Mutating a minibinder against protein/nucleic acid deglycase 3

The target is protein/nucleic acid deglycase 3 from Clostridiaceae.

Target sequence: MKNVLVFLAEGFEEIEAVTIVDLLRRADINCKTISITSKREVMGAHGVPFVADMLFDEKICMEAVGLVLPGGMPGTVNLQNHAGLTKVLEQFYKQNKFIGAICAAPMIFGKLGFLKDKKATIYPGMEENLKGAKCSTDIVCYDGNIMTSRAPGTAMAFGLKLIEVFADEKKAKEVKEALVY

Starting binder, the first incumbent: SPYFDIMVAFLRVKQARMRELAAQPGSAALSEDIRYYRRVMRGLYARSTRAQRRELRALLADFMRSVKGSELLGRGLRELRRDLADVDRHSHHN

Here is the predicted structure of the unmutated complex.
């Protein structure tokens, strides 16, 4: 079973990361967290530590069915500056494989030129970073194989949409109802 | 530096949001944004060059002038200014 990978950098948004992982696992979707630092323990933007499942490994990342970037600051900038992650993202884009980002993290796709003529969204006030996108205020945008969302408050909707993509709409509805959402 | 420039741009986004929240009655979200802003700014400041620190102090001073009339926000920003001064003192000894 191939994994959906969720990347953690120092200063990541805890609500976004945990919600994504929790929802995918409730749907029986294989999901692993990847620390891009030298240690599995990663401190969130609000001081909540998380122990990632593994460290960054390019080969493992290339085998994934999807890559998901939580936001947070400085988490987003730390993800953007990671050369290994950039390389994997570019390969996924070239191969039309799934990539997703929430909050500030969609700016990474904008910088890499992935969003030209695509509907995308980002944390309010950061829209200039979506370079070439058809900017939207929808809580989740999904265009081609690129999914974007806006903030911790949209993380539940983002995670449910991920379930639709990696499983189906029926599974997403079941998880949503089970969460009383 | 690209890292510094991106972080400053983010700080300005948070400033705009805090101004909006400060205009709203009973803004519990403002307290959270103040704590987050302080954490991000202090972290950036500690790793910044002398020139960058001057820029960040100016950014903070401009923000403080722009938000007169909000006691909660004003107090949080004054505490932040003190935090930055403390960072300077510790950096001076190294």
């Amino acid at each position: 079973m191939k994994n959906v990978l969720v990347f953690l950098a120092e200063g990541f948004e805890e609500i976004e990361a945990v919600t994504i992982v929790d929802l995918l696992r409730r749907a029986d979707i294989n999901c692993k967290t990847i620390s891009i630092t030298s240690k599995r323990e990663v401190m969130g933007a609000h001081g909540v530590p998380f122990v990632a499942d593994m460290l960054f490994d390019e080969k493992i990342c290339m085998e994934a069915v999807g890559l998901v970037l939580p936001g947070g600051m400085p988490g987003t900038v730390n993800l953007q500056n990671h050369a290994g992650l950039t390389k994997v993202l570019e390969q996924f884009y070239k191969q039309n494989k799934f990539i997703g980002a929430i909050c500030a993290a969609p700016m990474i796709f904008g910088k890499l030129g992935f969003l030209k003529d695509k509907k995308a969204t980002i944390y309010p006030g950061m829209e200039e970073n979506l370079k070439g996108a058809k900017c939207s205020t929808d809580i989740v945008c999904y265009d081609g194989n690129i999914m974007t969302s806006r903030a911790p408050g949209t993380a539940m909707a983002f995670g449910l949409k991920l379930i639709e993509v990696f499983a189906d709409e029926k599974k997403a509805k079941e998880v949503k109802e089970a969460l009383v959402y | 530096s690209p890292y510094f420039d991106i972080m400053v741009a983010f700080l300005r986004v948070k400033q705009a949001r805090m101004r909006e929240l400060a205009a709203q009655p009973g803004s519990a979200a403002l307290s959270e944004d103040i704590r987050y802003y302080r954490r991000v700014m202090r972290g950036l400041y500690a790793r910044s060059t002398r020139a960058q620190r001057r820029e960040l102090r100016a950014l903070l001073a401009d923000f403080m002038r722009s938000v007169k009339g909000s006691e909660l926000l004003g107090r949080g920003l004054r505490e932040l200014r003190r935090d930055l001064a403390d960072v300077d003192r510790h950096s001076h000894h190294n």

All structures and effects on binding described here are computed predictions, not measurements.

Should the binder mutations F10Y+K14R be avoided? Result: Yes, predicted binding drops. In the binder's first helix, F10 rests against target M73 and K14 hydrogen-bonds to target Y123. The mutant cannot be placed reliably on the target, and neither mutation can be blamed alone.

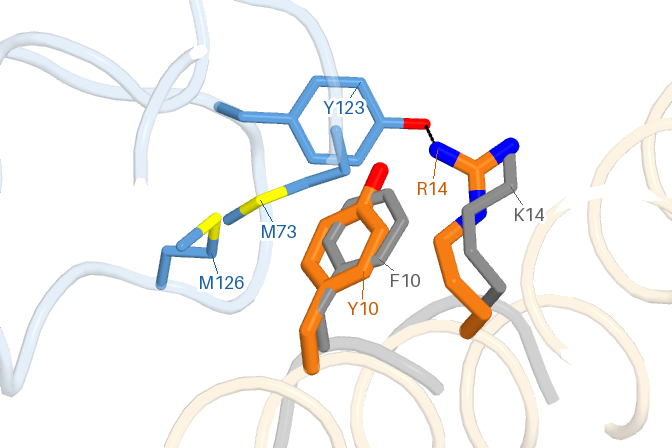
F10Y+K14R near target M73, Y123 and M126, with old side chains gray, new ones orange and target residues blue. Throughout, dashed lines are the polar contacts of just the one model drawn; the text goes by what most predictions agree on, which may be fewer bonds.

Does F10V bring about stronger binding than that of the incumbent? Result: No, predicted binding weakens sharply. Without the ring that meets target M73, no dependable binding arrangement emerges. Valine is also hydrophobic, so size or shape probably matters here.

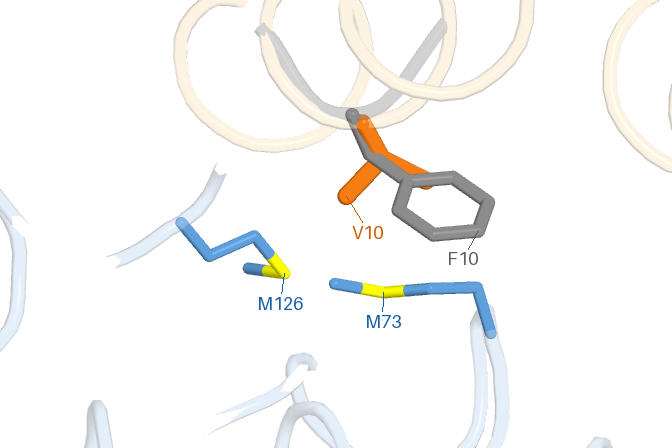
F10V laid onto the earlier design's pose, with target M73 and M126.

Does R17E confer improved recognition of the target? Result: No; predicted recognition is essentially unaffected. R17, in the binder's first helix, only grazes target Y123, whereas glutamate lies against it and forms a hydrogen bond. Binder E32 and R39 lose their hydrogen bonds to the target, which may cancel the gain.

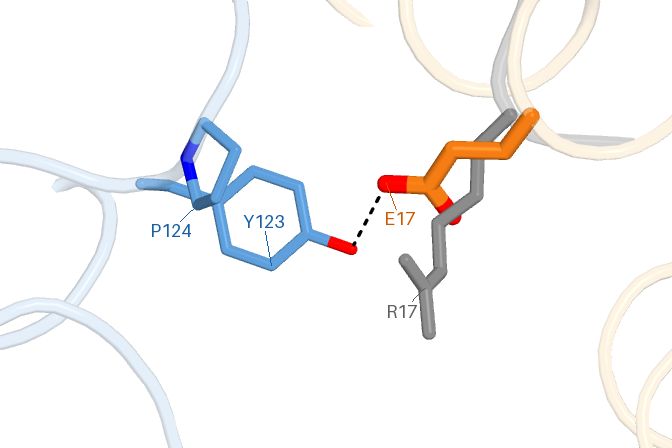
R17E with target Y123 and P124.

How would you describe the impact of M7I+Y36K on binding? Result: Negative, by prediction. Binder M7 touches target P74 and V77, while Y36, in the second helix, sits against target A45 and H46 and hydrogen-bonds to the M73 backbone. The mutant's placement is uncertain; either the shorter, branched isoleucine or the lost ring could be responsible.

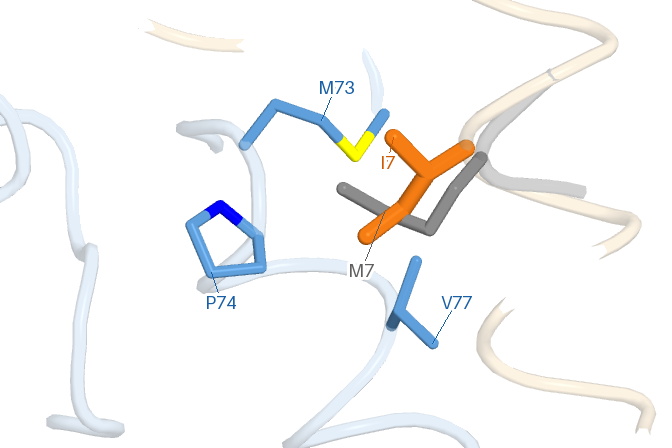
M7I with target M73, P74 and V77.

Is the I6Y+F10S mutant predicted to be the better binder here? Result: No, it is predicted to be far worse. Binder I6 normally meets target V77 and M107, and F10 meets target M73, but the mutant finds no convincing fit. Small, polar serine seems ill suited to this hydrophobic surface, though the bulkier tyrosine may contribute.

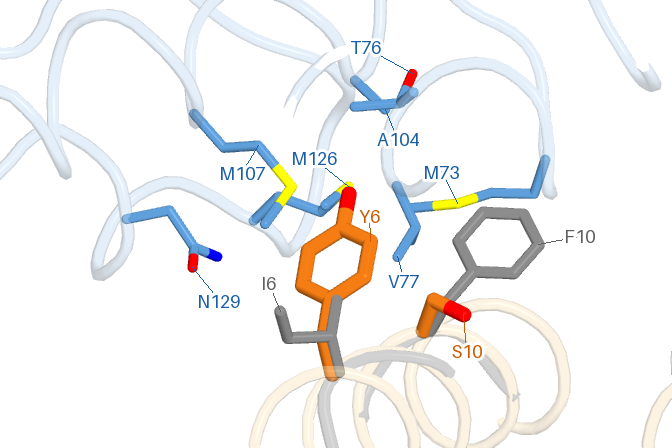
I6Y+F10S laid onto the earlier design's pose, with target residues including M73, V77, M107 and M126.

Should E20R+V40L be avoided? Result: No, the pair boosts predicted binding, and this mutant becomes the incumbent. In the binder's second helix, V40 scarcely reaches target M73, while the longer leucine settles against it. Binder position 20 has no consistent contact before or after. Elsewhere, binder F10 adds contacts with target Y123 and M126, although E32 loses its bond to target H46 and Y36 leaves target A45. Better hydrophobic packing is plausible, but neither mutation is tested alone.

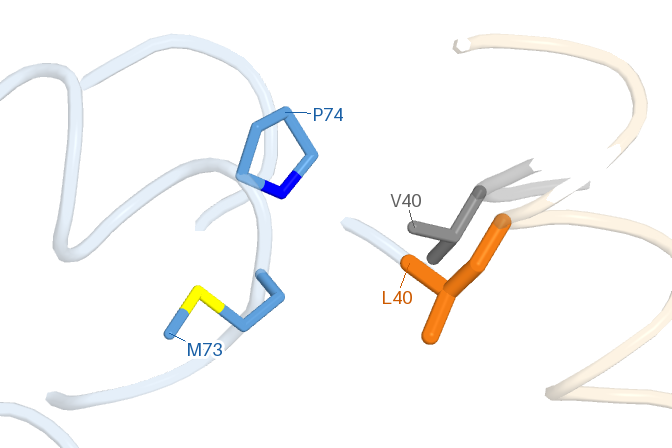
V40L with target M73 and P74.

Does K14W bring about stronger binding than that of the incumbent? Result: No, modelled binding weakens. Tryptophan leans on target Y123 without replacing lysine's hydrogen bond, and binder F10 loses touch with that tyrosine. Bulk appears a poor substitute for the polar contact.

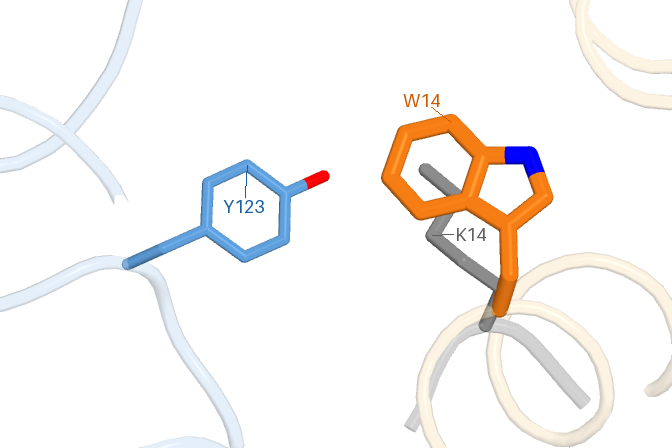
K14W with target Y123.

Does R39H confer improved recognition of the target? Result: No; computed recognition is about the same, so R39 stays. Histidine keeps this second-helix position's hydrogen bond to the target A45 backbone but gives up packing against target H46, which therefore seems dispensable for this residue.

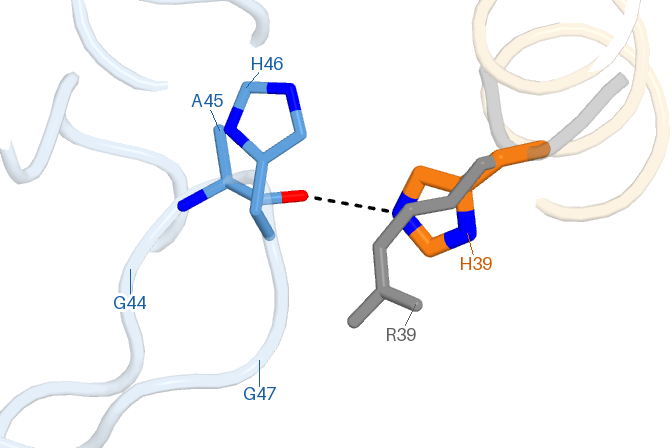
R39H with target G44, A45, H46 and G47.

How would you describe the impact of P2S+K14Q on binding? Result: Positive, by prediction, and both mutations are carried forward. In the binder's opening loop, P2 has no lasting target contact, whereas serine brushes target N81. Glutamine keeps the hydrogen bond to target Y123, suggesting that lysine's charge is unnecessary. Binder Y36 loses its bond to the target M73 backbone. These contacts neither explain the gain clearly nor single out one mutation.

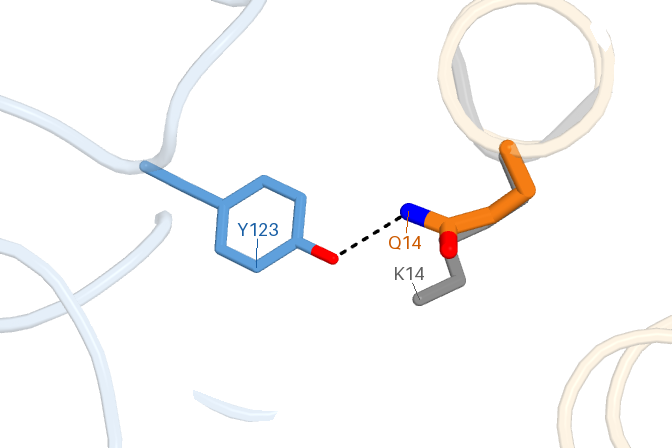
K14Q with target Y123.

Is the I6P mutant predicted to be the better binder here? Result: Yes, it is predicted to be better and becomes the incumbent. Proline retains the contact with target V77 but not M107, and binder S2 gains a backbone hydrogen bond to target N81. Proline often disrupts helices but is tolerated near their beginnings, where it may help position the preceding loop.

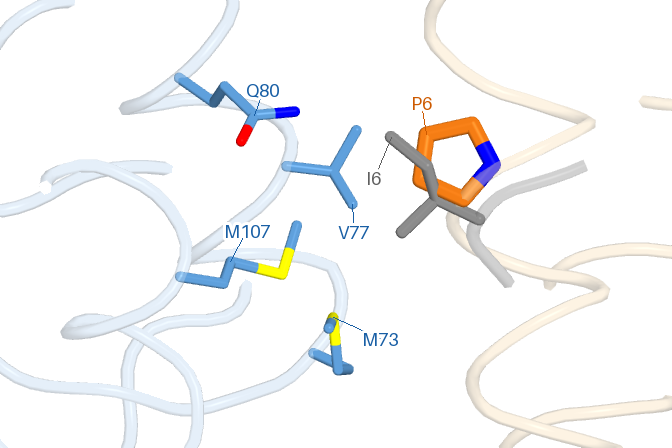
I6P with target M73, V77, Q80 and M107.

Should Q14W be avoided? Result: Yes, predicted binding drops steeply. Tryptophan again trades the hydrogen bond to target Y123 for packing. Binder F10 and V13 both lose that tyrosine, and V13 also loses target M126, suggesting that the large ring disturbs its neighbors' fit.

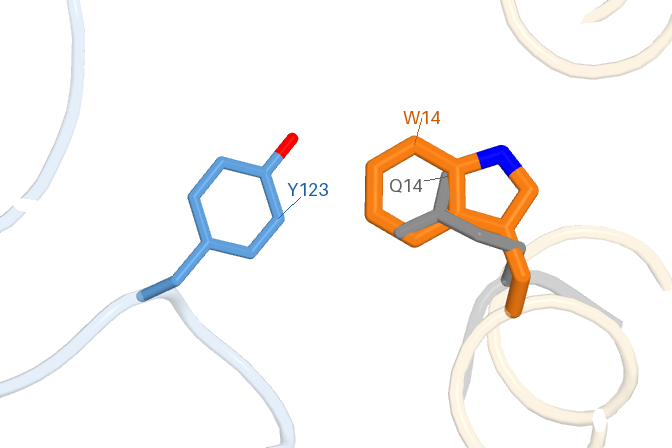
Q14W with target Y123.

Does R39Q bring about stronger binding than that of the incumbent? Result: No; predicted binding roughly matches, and R39 stays. In this incumbent the arginine hydrogen-bonds to target H46, while glutamine bonds to the target A45 backbone. One polar contact seems to substitute for another, even though binder L40 slips off target M73.

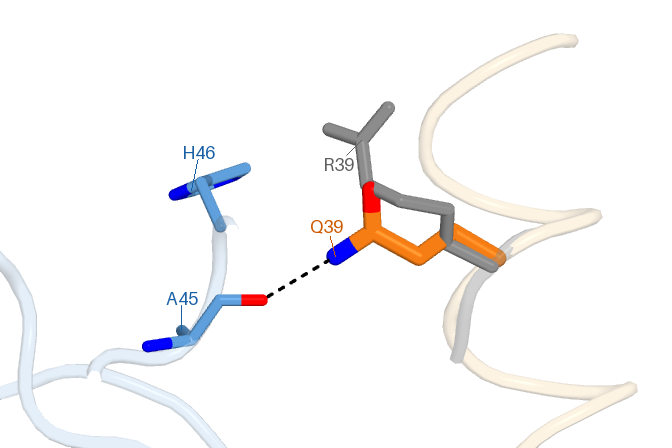
R39Q with target A45 and H46.

Does F10I confer improved recognition of the target? Result: No, predicted recognition worsens greatly. Isoleucine still meets target M73 and M126 but misses Y123. Binder V13 also loses that tyrosine, and binder Q14 loses its hydrogen bond to it. Phenylalanine's broad ring probably holds this whole patch together.

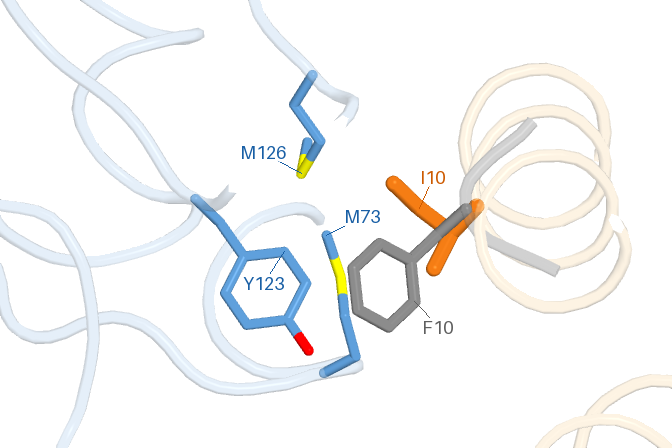
F10I with target M73, Y123 and M126.

How would you describe the impact of A29P on binding? Result: Positive, as computed, making this mutant the incumbent. Neither residue at this binder loop position keeps contact with the target. Yet in the following helix, E32 regains its hydrogen bond to target H46, and Y36 recovers both its contact with target A45 and its bond to the M73 backbone. Proline may stiffen the loop and so seat that helix better.

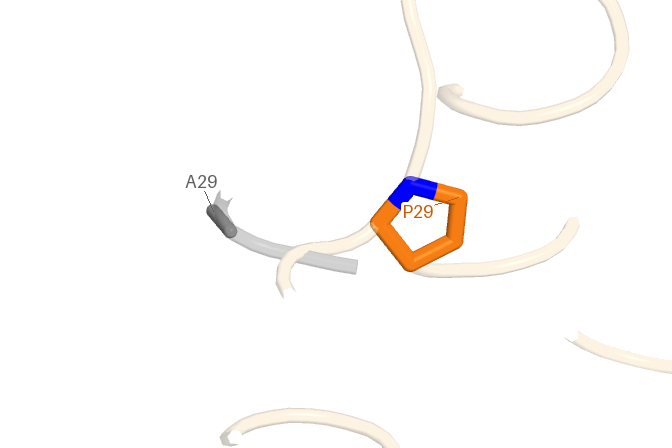
A29P, with the old binder laid onto the new pose and no target residue near enough to draw.

Is the Y3R+Y36L mutant predicted to be the better binder here? Result: No, it is predicted to be much worse. Y3, in the binder's opening loop, covers target P74 and V77; arginine keeps V77 and adds a hydrogen bond to target N78. Leucine, shorter than Y36 and lacking its hydroxyl, holds none of its contacts with target A45, H46 and M73. That loss is a likely cause, but the two mutations are not separated.

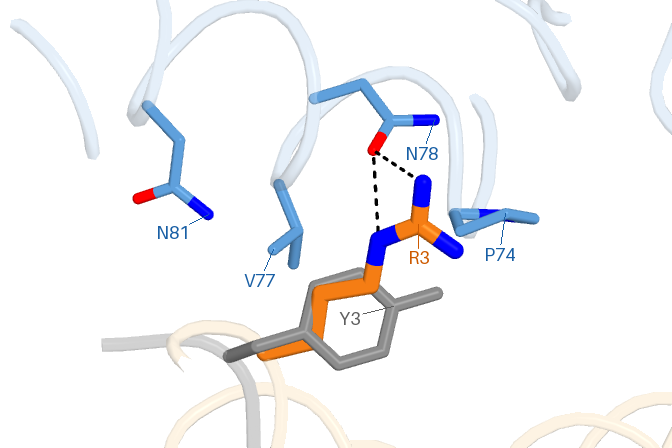
Y3R with target P74, V77, N78 and N81.

Should R17Y be avoided? Result: Not necessarily; it is predicted to be neutral, and the incumbent stays. Binder R17 only skims target Y123 and the new tyrosine has no persistent target contact, so little appears to be at stake.

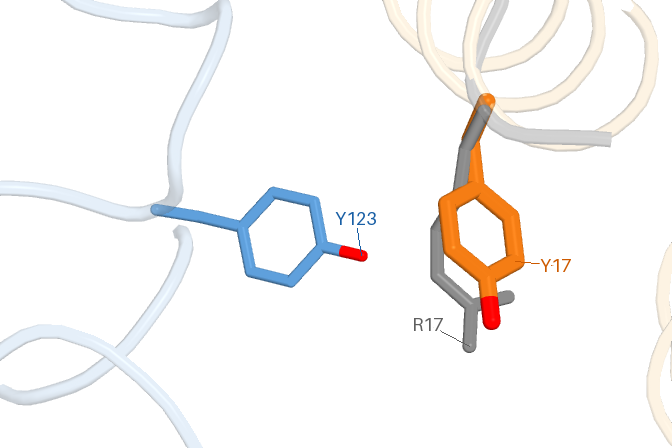
R17Y with target Y123.

Does M7G bring about stronger binding than that of the incumbent? Result: No, predicted binding weakens severely. Glycine removes the side chain that lies against target P74 and V77, and the mutant has no reliable placement. Glycine's flexibility may also loosen the first helix.

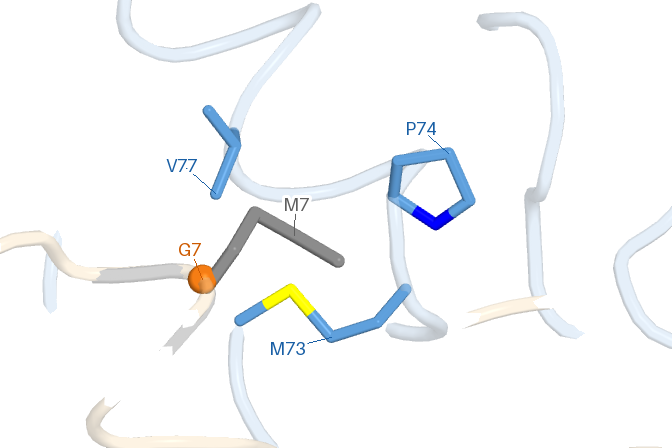
M7G laid onto the earlier design's pose, with target M73, P74 and V77.

The best design overall carries P2S+I6P+K14Q+E20R+A29P+V40L. Its interface is modelled with confidence, and it is predicted to bind far better than the starting binder.

Final sequence: SSYFDPMVAFLRVQQARMRRLAAQPGSAPLSEDIRYYRRLMRGLYARSTRAQRRELRALLADFMRSVKGSELLGRGLRELRRDLADVDRHSHHN

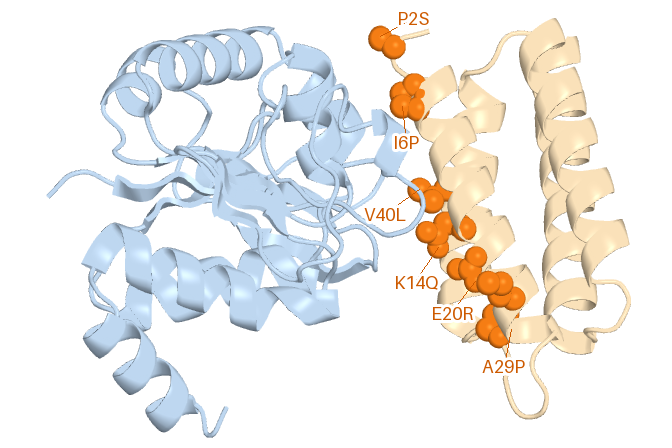
The whole final complex, with the target pale blue, the binder pale orange and side chains that differ from the start as orange spheres.

Against this target, the predictions favor a hydrophobic binder face built around F10, which spans target M73, Y123 and M126, and M7, which covers target P74 and V77. Binder Y3, P6, V13 and L40 extend that face. At its edges they favor a slender hydrogen-bonding side chain at binder position 14, such as glutamine, for target Y123, and probably tyrosine at binder position 36 for target A45, H46 and the M73 backbone. Prolines at binder positions 6 and 29 are favored too, apparently because they help nearby residues make hydrogen bonds.

Binder positions 17 and 39 tolerate the replacements tried, with position 39 keeping a hydrogen bond each time. The predictions argue against smaller side chains at binder position 10, glycine at 7 and tryptophan at 14, and, on the weaker evidence of paired mutations, against replacing binder Y36.